Designing a minibinder for a YdhG-like domain

The starting design is a 64-residue minibinder with three helices. It lays its first helix across strands and loops of the target, a YdhG-like domain-containing protein from Alphaproteobacteria. Every structure and binding outcome here comes from calculation, not experiment.

Target sequence: MTDPLADPPFIDPQVARRFAEFPVELRAGLLELRAMIFAVAARLPEIGRIEETLKWGQPAYLTPETKAGSTLRLGMPKTGGFAIYAHCQSRIIPTFRDRFPQDFTYEGNRAVLFEPGAALPEDKLSFLIAHALRYHLRQSRAS

Starting design: QNSANYTDEDLDELFDLFEDSGLPVTLANFKAFLRERGAKMTDKQMERLFRRLLRRRRAMAARQ

Predicted structure:
Amino acid sequence: MTDPLADPPFIDPQVARRFAEFPVELRAGLLELRAMIFAVAARLPEIGRIEETLKWGQPAYLTPETKAGSTLRLGMPKTGGFAIYAHCQSRIIPTFRDRFPQDFTYEGNRAVLFEPGAALPEDKLSFLIAHALRYHLRQSRAS
Amino acid sequence: QNSANYTDEDLDELFDLFEDSGLPVTLANFKAFLRERGAKMTDKQMERLFRRLLRRRRAMAARQ
């Protein structure tokens, strides 16, 4: 069985270095969230290429060709553990919380929080990730 | 680093990161936060960015 945390390899050495700098207890979970972002992106050809970079030292995931997505970020909240962040003025976190109000811990309208070693249910988290990566594609629902 | 081109989303993201640092919201702490992250901005540029962030947050609160 191949290590799923190797998927995909890092292209930007500064991002690779940032992941290596996370505490070891958090790194596996953050790498797993990273893999989910890329796996969801691979199933969404309409968003084009996903770009992994650092914004103010934090891993960030963008759709520069299509501008289809709202930026997702990965990091460590001050309260401990690790998190996936979405734009606080978007509907991304509120919509996900309305669907899964008791499955996850939330911080405001900006983050889903995880304890070190937490199980990361890919089926549920893929809804969050897909919503973020396609966020601007569905702005013209009135048509 | 030209801060004049930051979008409102960029400002919201930056402020969220600064709040997550756990430091009191002051200019001095904000400048330290940026320097720790490799910012090449002058003190005056950092001050202008901080004022833009506070103005953005005030405008969001005044929406009601």

The binder's first helix presents a row of acidic side chains to a target surface that includes Lys55, Arg73, His87 and Arg110. Nearby, binder residues Tyr6, Leu14, Leu34 and Arg37 gather around Trp56 in a target loop. Each candidate makes a swap in the parent sequence, meaning the best design up to that point.

Glu13, in the binder's first helix, forms a salt bridge with target Lys55 and rests against Thr71 and Arg73. What does shortening it with Glu13→Asp do?

Predicted binding is about the same, and the parent sequence stays. Asp13 pairs with target Arg73 instead. Binder Glu9 and Asp10 gain hydrogen bonds, while Asp20 loses its bond to target Tyr85, so the changes may roughly cancel.

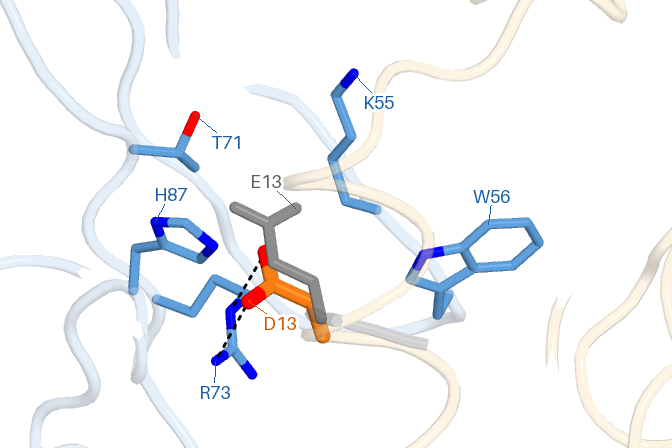
Glu13→Asp, with the old side chain in gray, the new one in orange, and target Lys55, Trp56, Thr71, Arg73 and His87 in blue. The close-ups each come from a single predicted structure, whose polar contacts are dashed; the text counts only contacts that most of the models share.

A turn earlier in the helix, binder Asp10 also makes a salt bridge with target Lys55. How does Asp10→Pro fare?

It is predicted to impair binding severely, and the candidate cannot be placed reliably on the target. Proline has no charge to offer the lysine and lacks the backbone amide hydrogen used in helical bonding. Either could contribute.

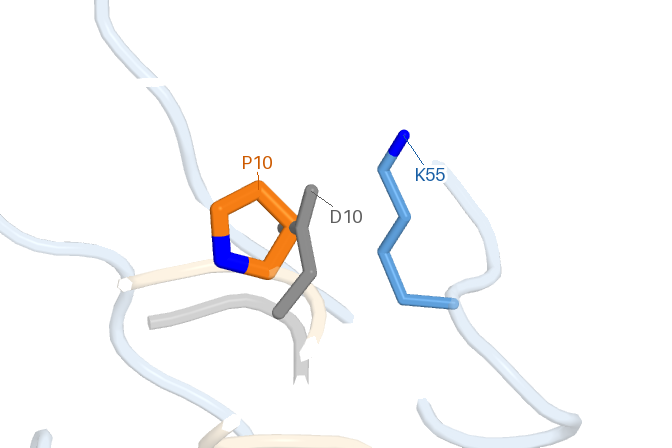
Asp10→Pro beside target Lys55.

Leu14, also in the binder's first helix, lies against target Trp56. What follows from Leu14→Asp?

Predicted binding is much weaker, with no dependable arrangement of the two chains. Leucine offers the indole ring a nonpolar surface, whereas aspartate probably pays heavily to shed water in the same place.

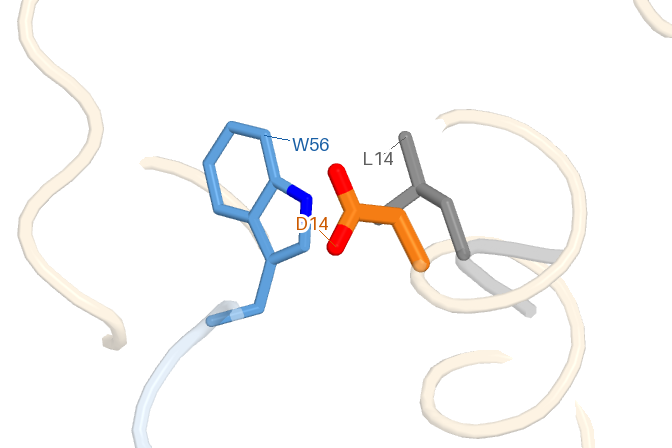
Leu14→Asp near target Trp56, with the candidate laid onto the earlier design's pose.

In the same binder helix, Glu9 hydrogen-bonds to target Ser70 and touches His87. What is the effect of Glu9→Asn?

The calculation strongly disfavors it and finds no convincing binding position. Asparagine is shorter and uncharged, so it may be unable to reach and hold these target loops as glutamate does.

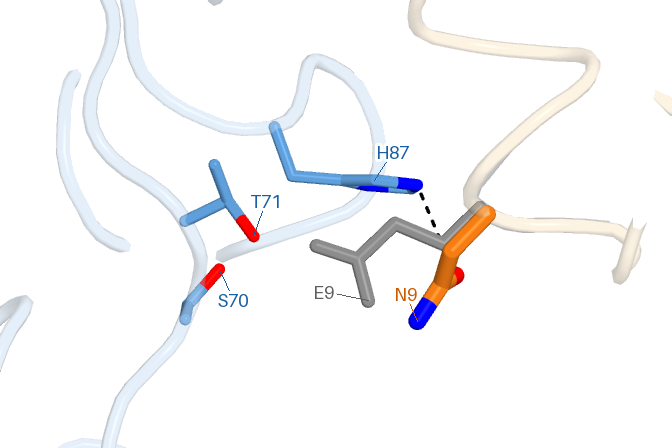
Glu9→Asn with target Ser70, Thr71 and His87.

What if binder Asp10, the partner of target Lys55, takes a polar amide through Asp10→Gln?

The swap is predicted to be very damaging, leaving the binder's placement uncertain. Glutamine suits helices and can hydrogen-bond, which suggests that the missing charge or the added length is the trouble.

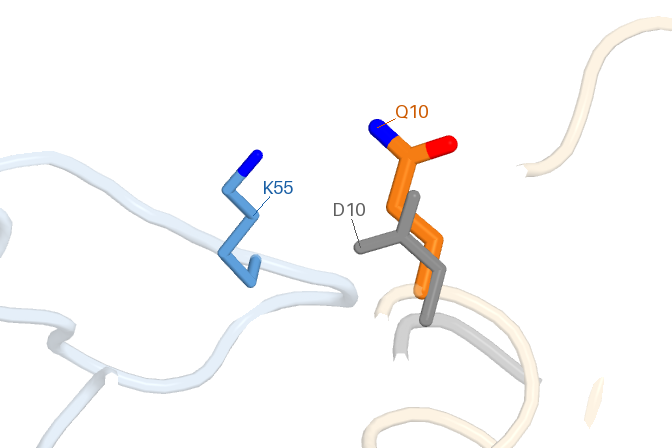
Asp10→Gln next to target Lys55.

Gly22 sits in a binder loop and only grazes target Lys78. How does the design respond to Gly22→Tyr?

Predicted binding falls sharply, and no trustworthy complex emerges. So faint a contact does not explain the loss. The loop may need backbone angles that glycine adopts easily, or it may lack room for a ring.

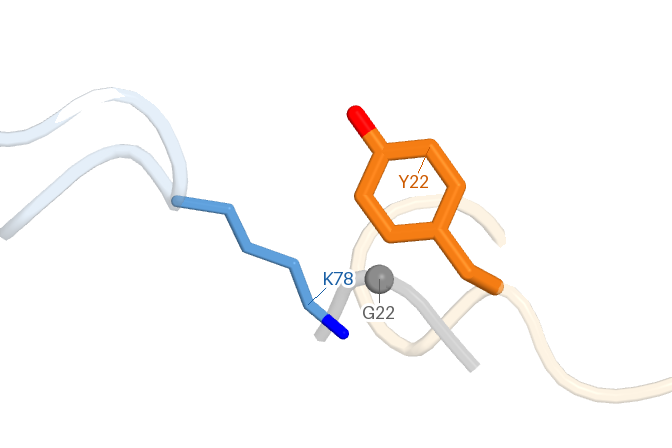
Gly22→Tyr near target Lys78.

Binder Glu13 lies among target Lys55, Thr71 and Arg73. What happens when Glu13→Trp puts a large aromatic group there?

It is predicted to be tolerated, with no clear gain, and is not kept. Trp13 contacts target Lys55, Trp56, Ala60 and Arg73 and hydrogen-bonds to Gln58. This broader contact may offset the lost salt bridge, along with binder Asp20's lost bond to target Tyr85 and binder Leu34's separation from Trp56.

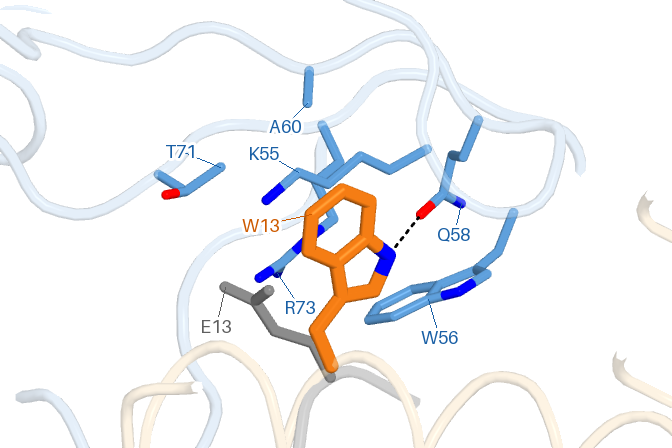
Glu13→Trp among target Lys55, Trp56, Gln58, Ala60, Thr71 and Arg73.

Lys44, in the binder's third helix, has no lasting contact with the target. What comes of Lys44→Ala?

The prediction hardly moves, and the parent sequence is retained. Alanine does not engage the target either, and it probably supports the helix adequately.

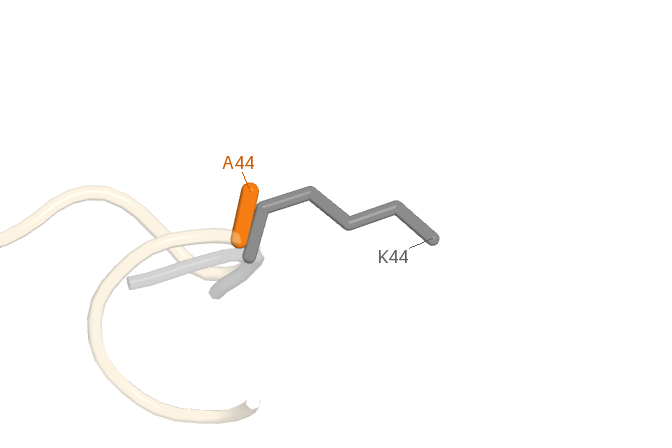
Lys44→Ala, with no target residue close enough to be drawn.

Back in the binder's first helix, Asp16 touches target Cys88 and Arg110 and forms a salt bridge with the arginine. How does Asp16→His compare?

Predicted binding is much stronger, and this candidate becomes the parent sequence. His16 keeps both neighbors without the salt bridge. Binder Glu9 gains a hydrogen bond to target Thr71, and binder Asp10 settles against Lys55 and gains a backbone hydrogen bond to Trp56. Binder Glu13 loses its salt bridge to Lys55, and Asp20 its bond to Tyr85. Histidine may fit this patch better, or relieve the crowding of negative charges along the helix.

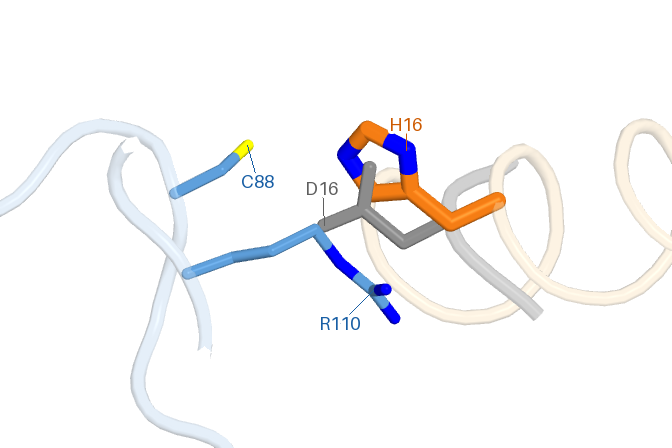
Asp16→His with target Cys88 and Arg110.

Its neighbor in the binder, Phe15, makes no consistent target contact. What does Phe15→Val bring?

The swap is predicted to improve binding and is carried forward. Val15 also stays clear of the target, and binder Glu13 loses a hydrogen bond and packing with target Gln58. The contacts do not explain the gain, which might arise from how the binder's helices fit together.

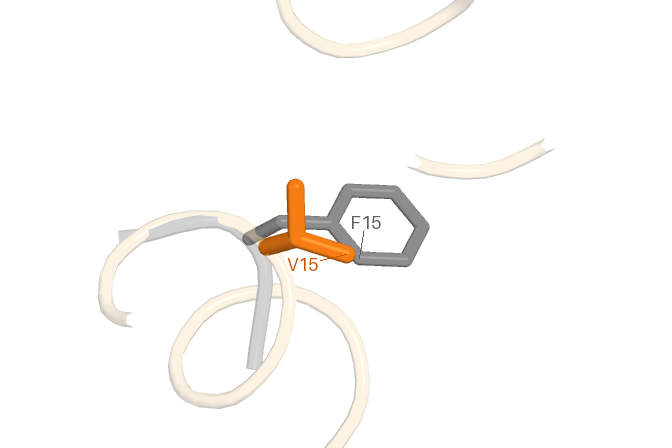
Phe15→Val, with no target residue near enough to show.

Ala39, in a binder loop, likewise has no regular partner on the target. Where does Ala39→Val lead?

The calculation favors it, and it joins the parent sequence. Val39 and binder Met41 now meet target Trp56 as binder Leu34 loses contact with it. Binder Asp20 also gains a salt bridge with target Arg110. The larger nonpolar side chain probably helps the loop cover the indole ring.

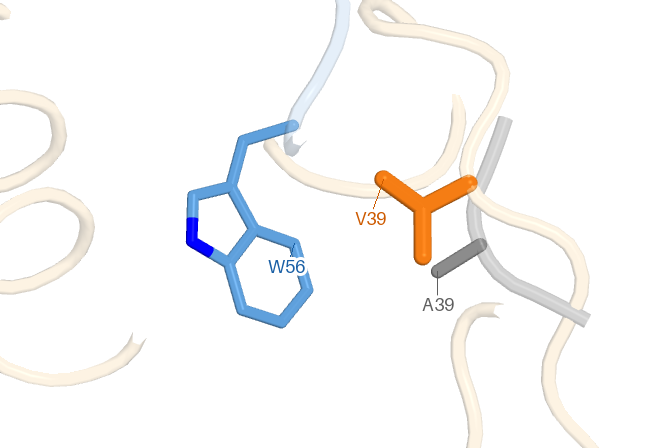
Ala39→Val beside target Trp56.

Binder Glu9 now hydrogen-bonds to target Ser70 and Thr71, including the Thr71 backbone, and leans on His87. What does Glu9→Tyr do?

It is predicted to be highly damaging. Tyr9 still touches His87 but makes none of those hydrogen bonds, and binder Asp12 loses contact with target Cys88. Together with the asparagine result, this suggests that the site needs a carboxylate with glutamate's reach.

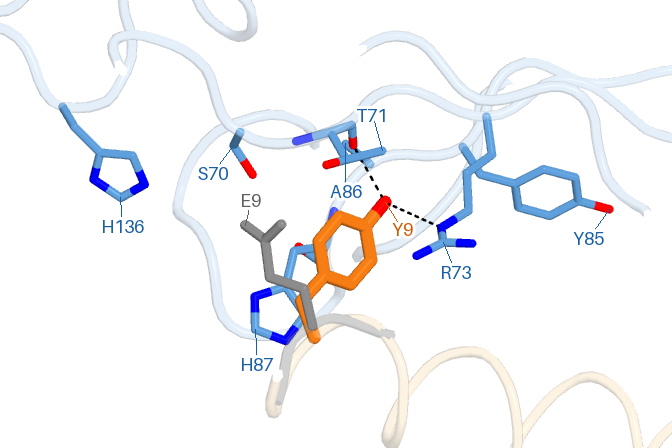
Glu9→Tyr amid target residues including Ser70, Thr71, Arg73 and His87.

Met41 meets target Trp56 from a binder loop. How does Met41→Trp turn out?

Predicted binding is essentially unchanged, so methionine stays. Trp41 lies against the same target ring, and its extra bulk seems to add little to a contact that methionine already supplies.

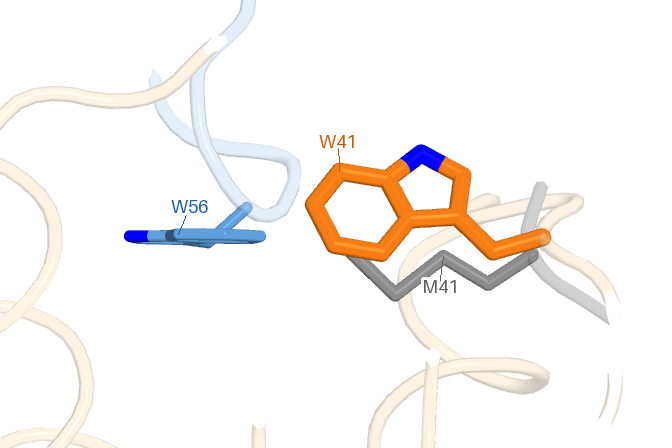
Met41→Trp next to target Trp56.

In the current parent sequence, Asp10 forms salt bridges with target Lys55 and Arg73, nestles against Lys55 and Trp56, and has a backbone hydrogen bond to Trp56. What results from Asp10→Asn?

Predicted binding is far weaker. Asn10 retains only the packing against Trp56. Because asparagine is nearly the same size and shape as aspartate, the comparison points to the negative charge as the important feature.

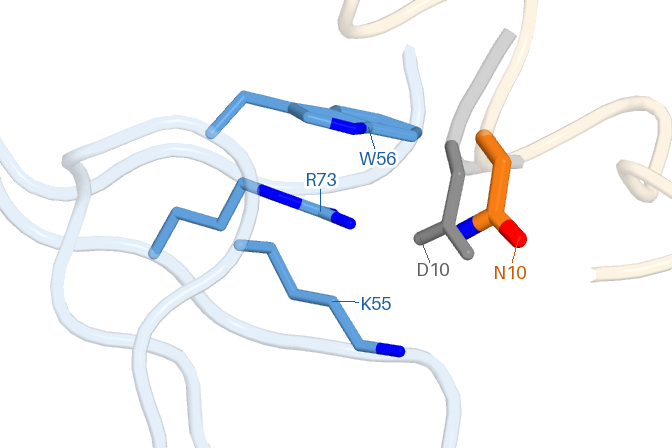
Asp10→Asn with target Lys55, Trp56 and Arg73.

How does Asp10→Phe fare, placing a binder aromatic ring where the acid meets target Lys55, Trp56 and Arg73?

It is heavily disfavored by the calculation, which yields no reliable bound structure. Aromatic rings can associate with both tryptophan and positive side chains, but here that apparently cannot replace the salt bridges. The ring may also be too bulky.

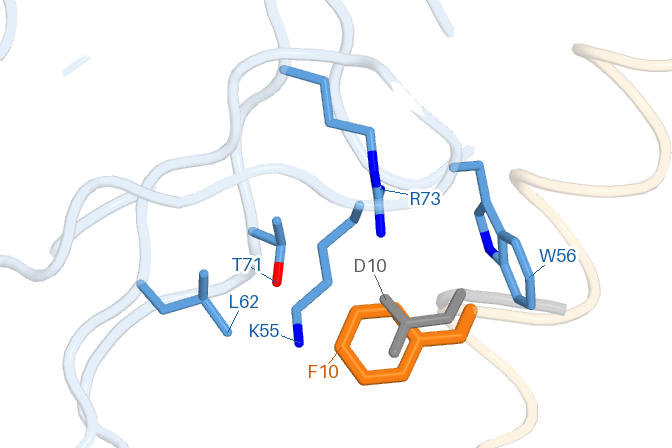
Asp10→Phe among target Lys55, Trp56, Leu62, Thr71 and Arg73.

What about Asp10→Leu in the binder, which offers the same target residues a branched, nonpolar side chain?

This is predicted to impair binding greatly. Leu10 preserves the packing with Lys55 and Trp56 and the backbone hydrogen bond, and binder Glu13 and Leu34 gain contact with Trp56. The salt bridges are gone, however, again suggesting that packing cannot substitute for charge here.

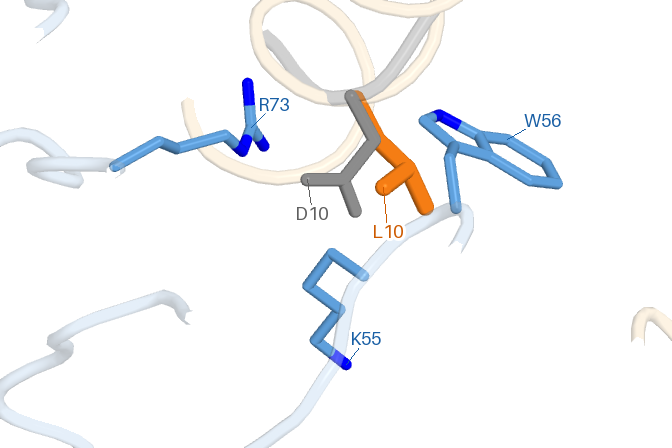
Asp10→Leu beside target Lys55, Trp56 and Arg73.

Binder His16 rests against target Cys88 and Arg110. What happens if His16→Asp restores the original residue now that both valines are present?

Predicted binding drops steeply, and histidine stays. Asp16 regains the salt bridge with Arg110, but binder Asp10 loses its packing with target Trp56 and its salt bridge to Arg73, and binder Asp12 parts from Cys88. An attractive local charge pair may thus come at the cost of a poorer fit along the helix.

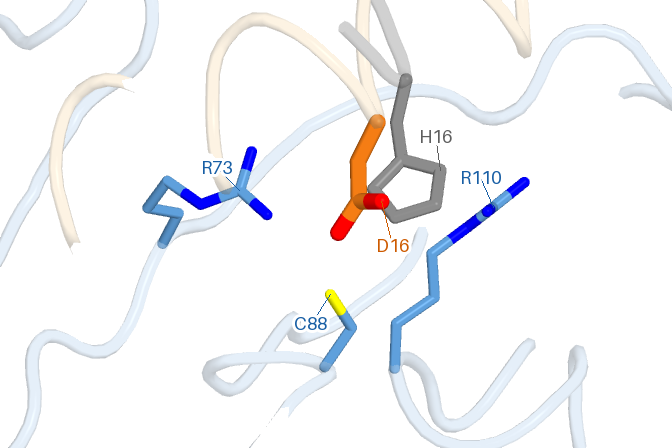
His16→Asp with target Arg73, Cys88 and Arg110.

Asp20, late in the binder's first helix, touches target Lys78 and pairs with Arg110, while lying close to the like charge of Glu107. What is the effect of Asp20→Tyr?

Predicted binding is weaker, and the swap is not kept. Tyr20 contacts Lys78 and Glu107, with a backbone hydrogen bond to the former and a hydrogen bond to the latter. Those bonds and the relief of repulsion apparently do not repay the lost salt bridge.

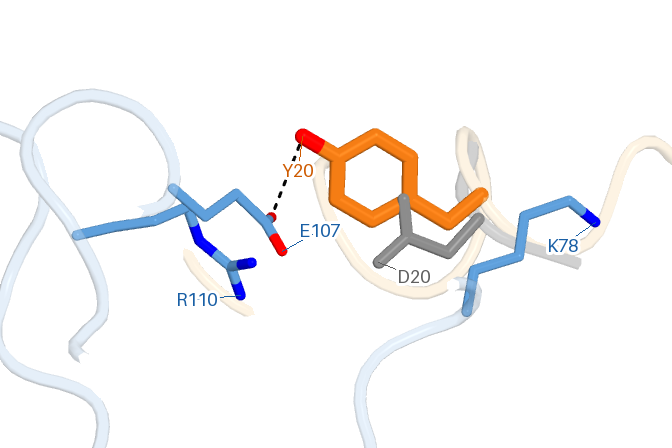
Asp20→Tyr near target Lys78, Glu107 and Arg110.

The best design overall carries Phe15→Val/Asp16→His/Ala39→Val. Its predicted binding is much stronger than that of the starting design, and its interface is modelled with confidence.

Final design: QNSANYTDEDLDELVHLFEDSGLPVTLANFKAFLRERGVKMTDKQMERLFRRLLRRRRAMAARQ

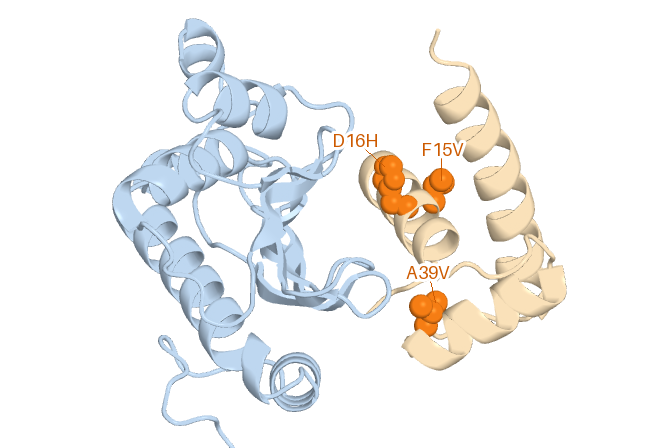
The whole final complex, with the target in pale blue, the binder in pale orange, and side chains that differ from the start as orange spheres.

What does this target want from a binder?

The predictions favor a helix with well-placed acids: Glu9 to hydrogen-bond with target Ser70 and Thr71, and Asp10 to pair with target Lys55 and Arg73. At binder position 20, aspartate is preferred to tyrosine. At position 16, facing target Cys88 and Arg110, histidine is strongly preferred to aspartate even though it gives up a salt bridge.

They also favor nonpolar cover for target Trp56, supplied by binder Leu14 and Val39 alongside Tyr6, Leu17, Met41 and Leu49. Valine is preferred to phenylalanine at binder position 15, away from the interface. Other binder positions look more permissive: 13 accepts aspartate or tryptophan, 41 accepts tryptophan, and 44 accepts alanine, all without clear benefit.

In the binder, the calculations argue against removing the acids at positions 9 and 10, putting an acid at 14 or 16, or replacing loop Gly22 with a bulky residue such as tyrosine. Added contacts alone are a poor guide to predicted binding, so each swap is best weighed against what it displaces across the whole interface.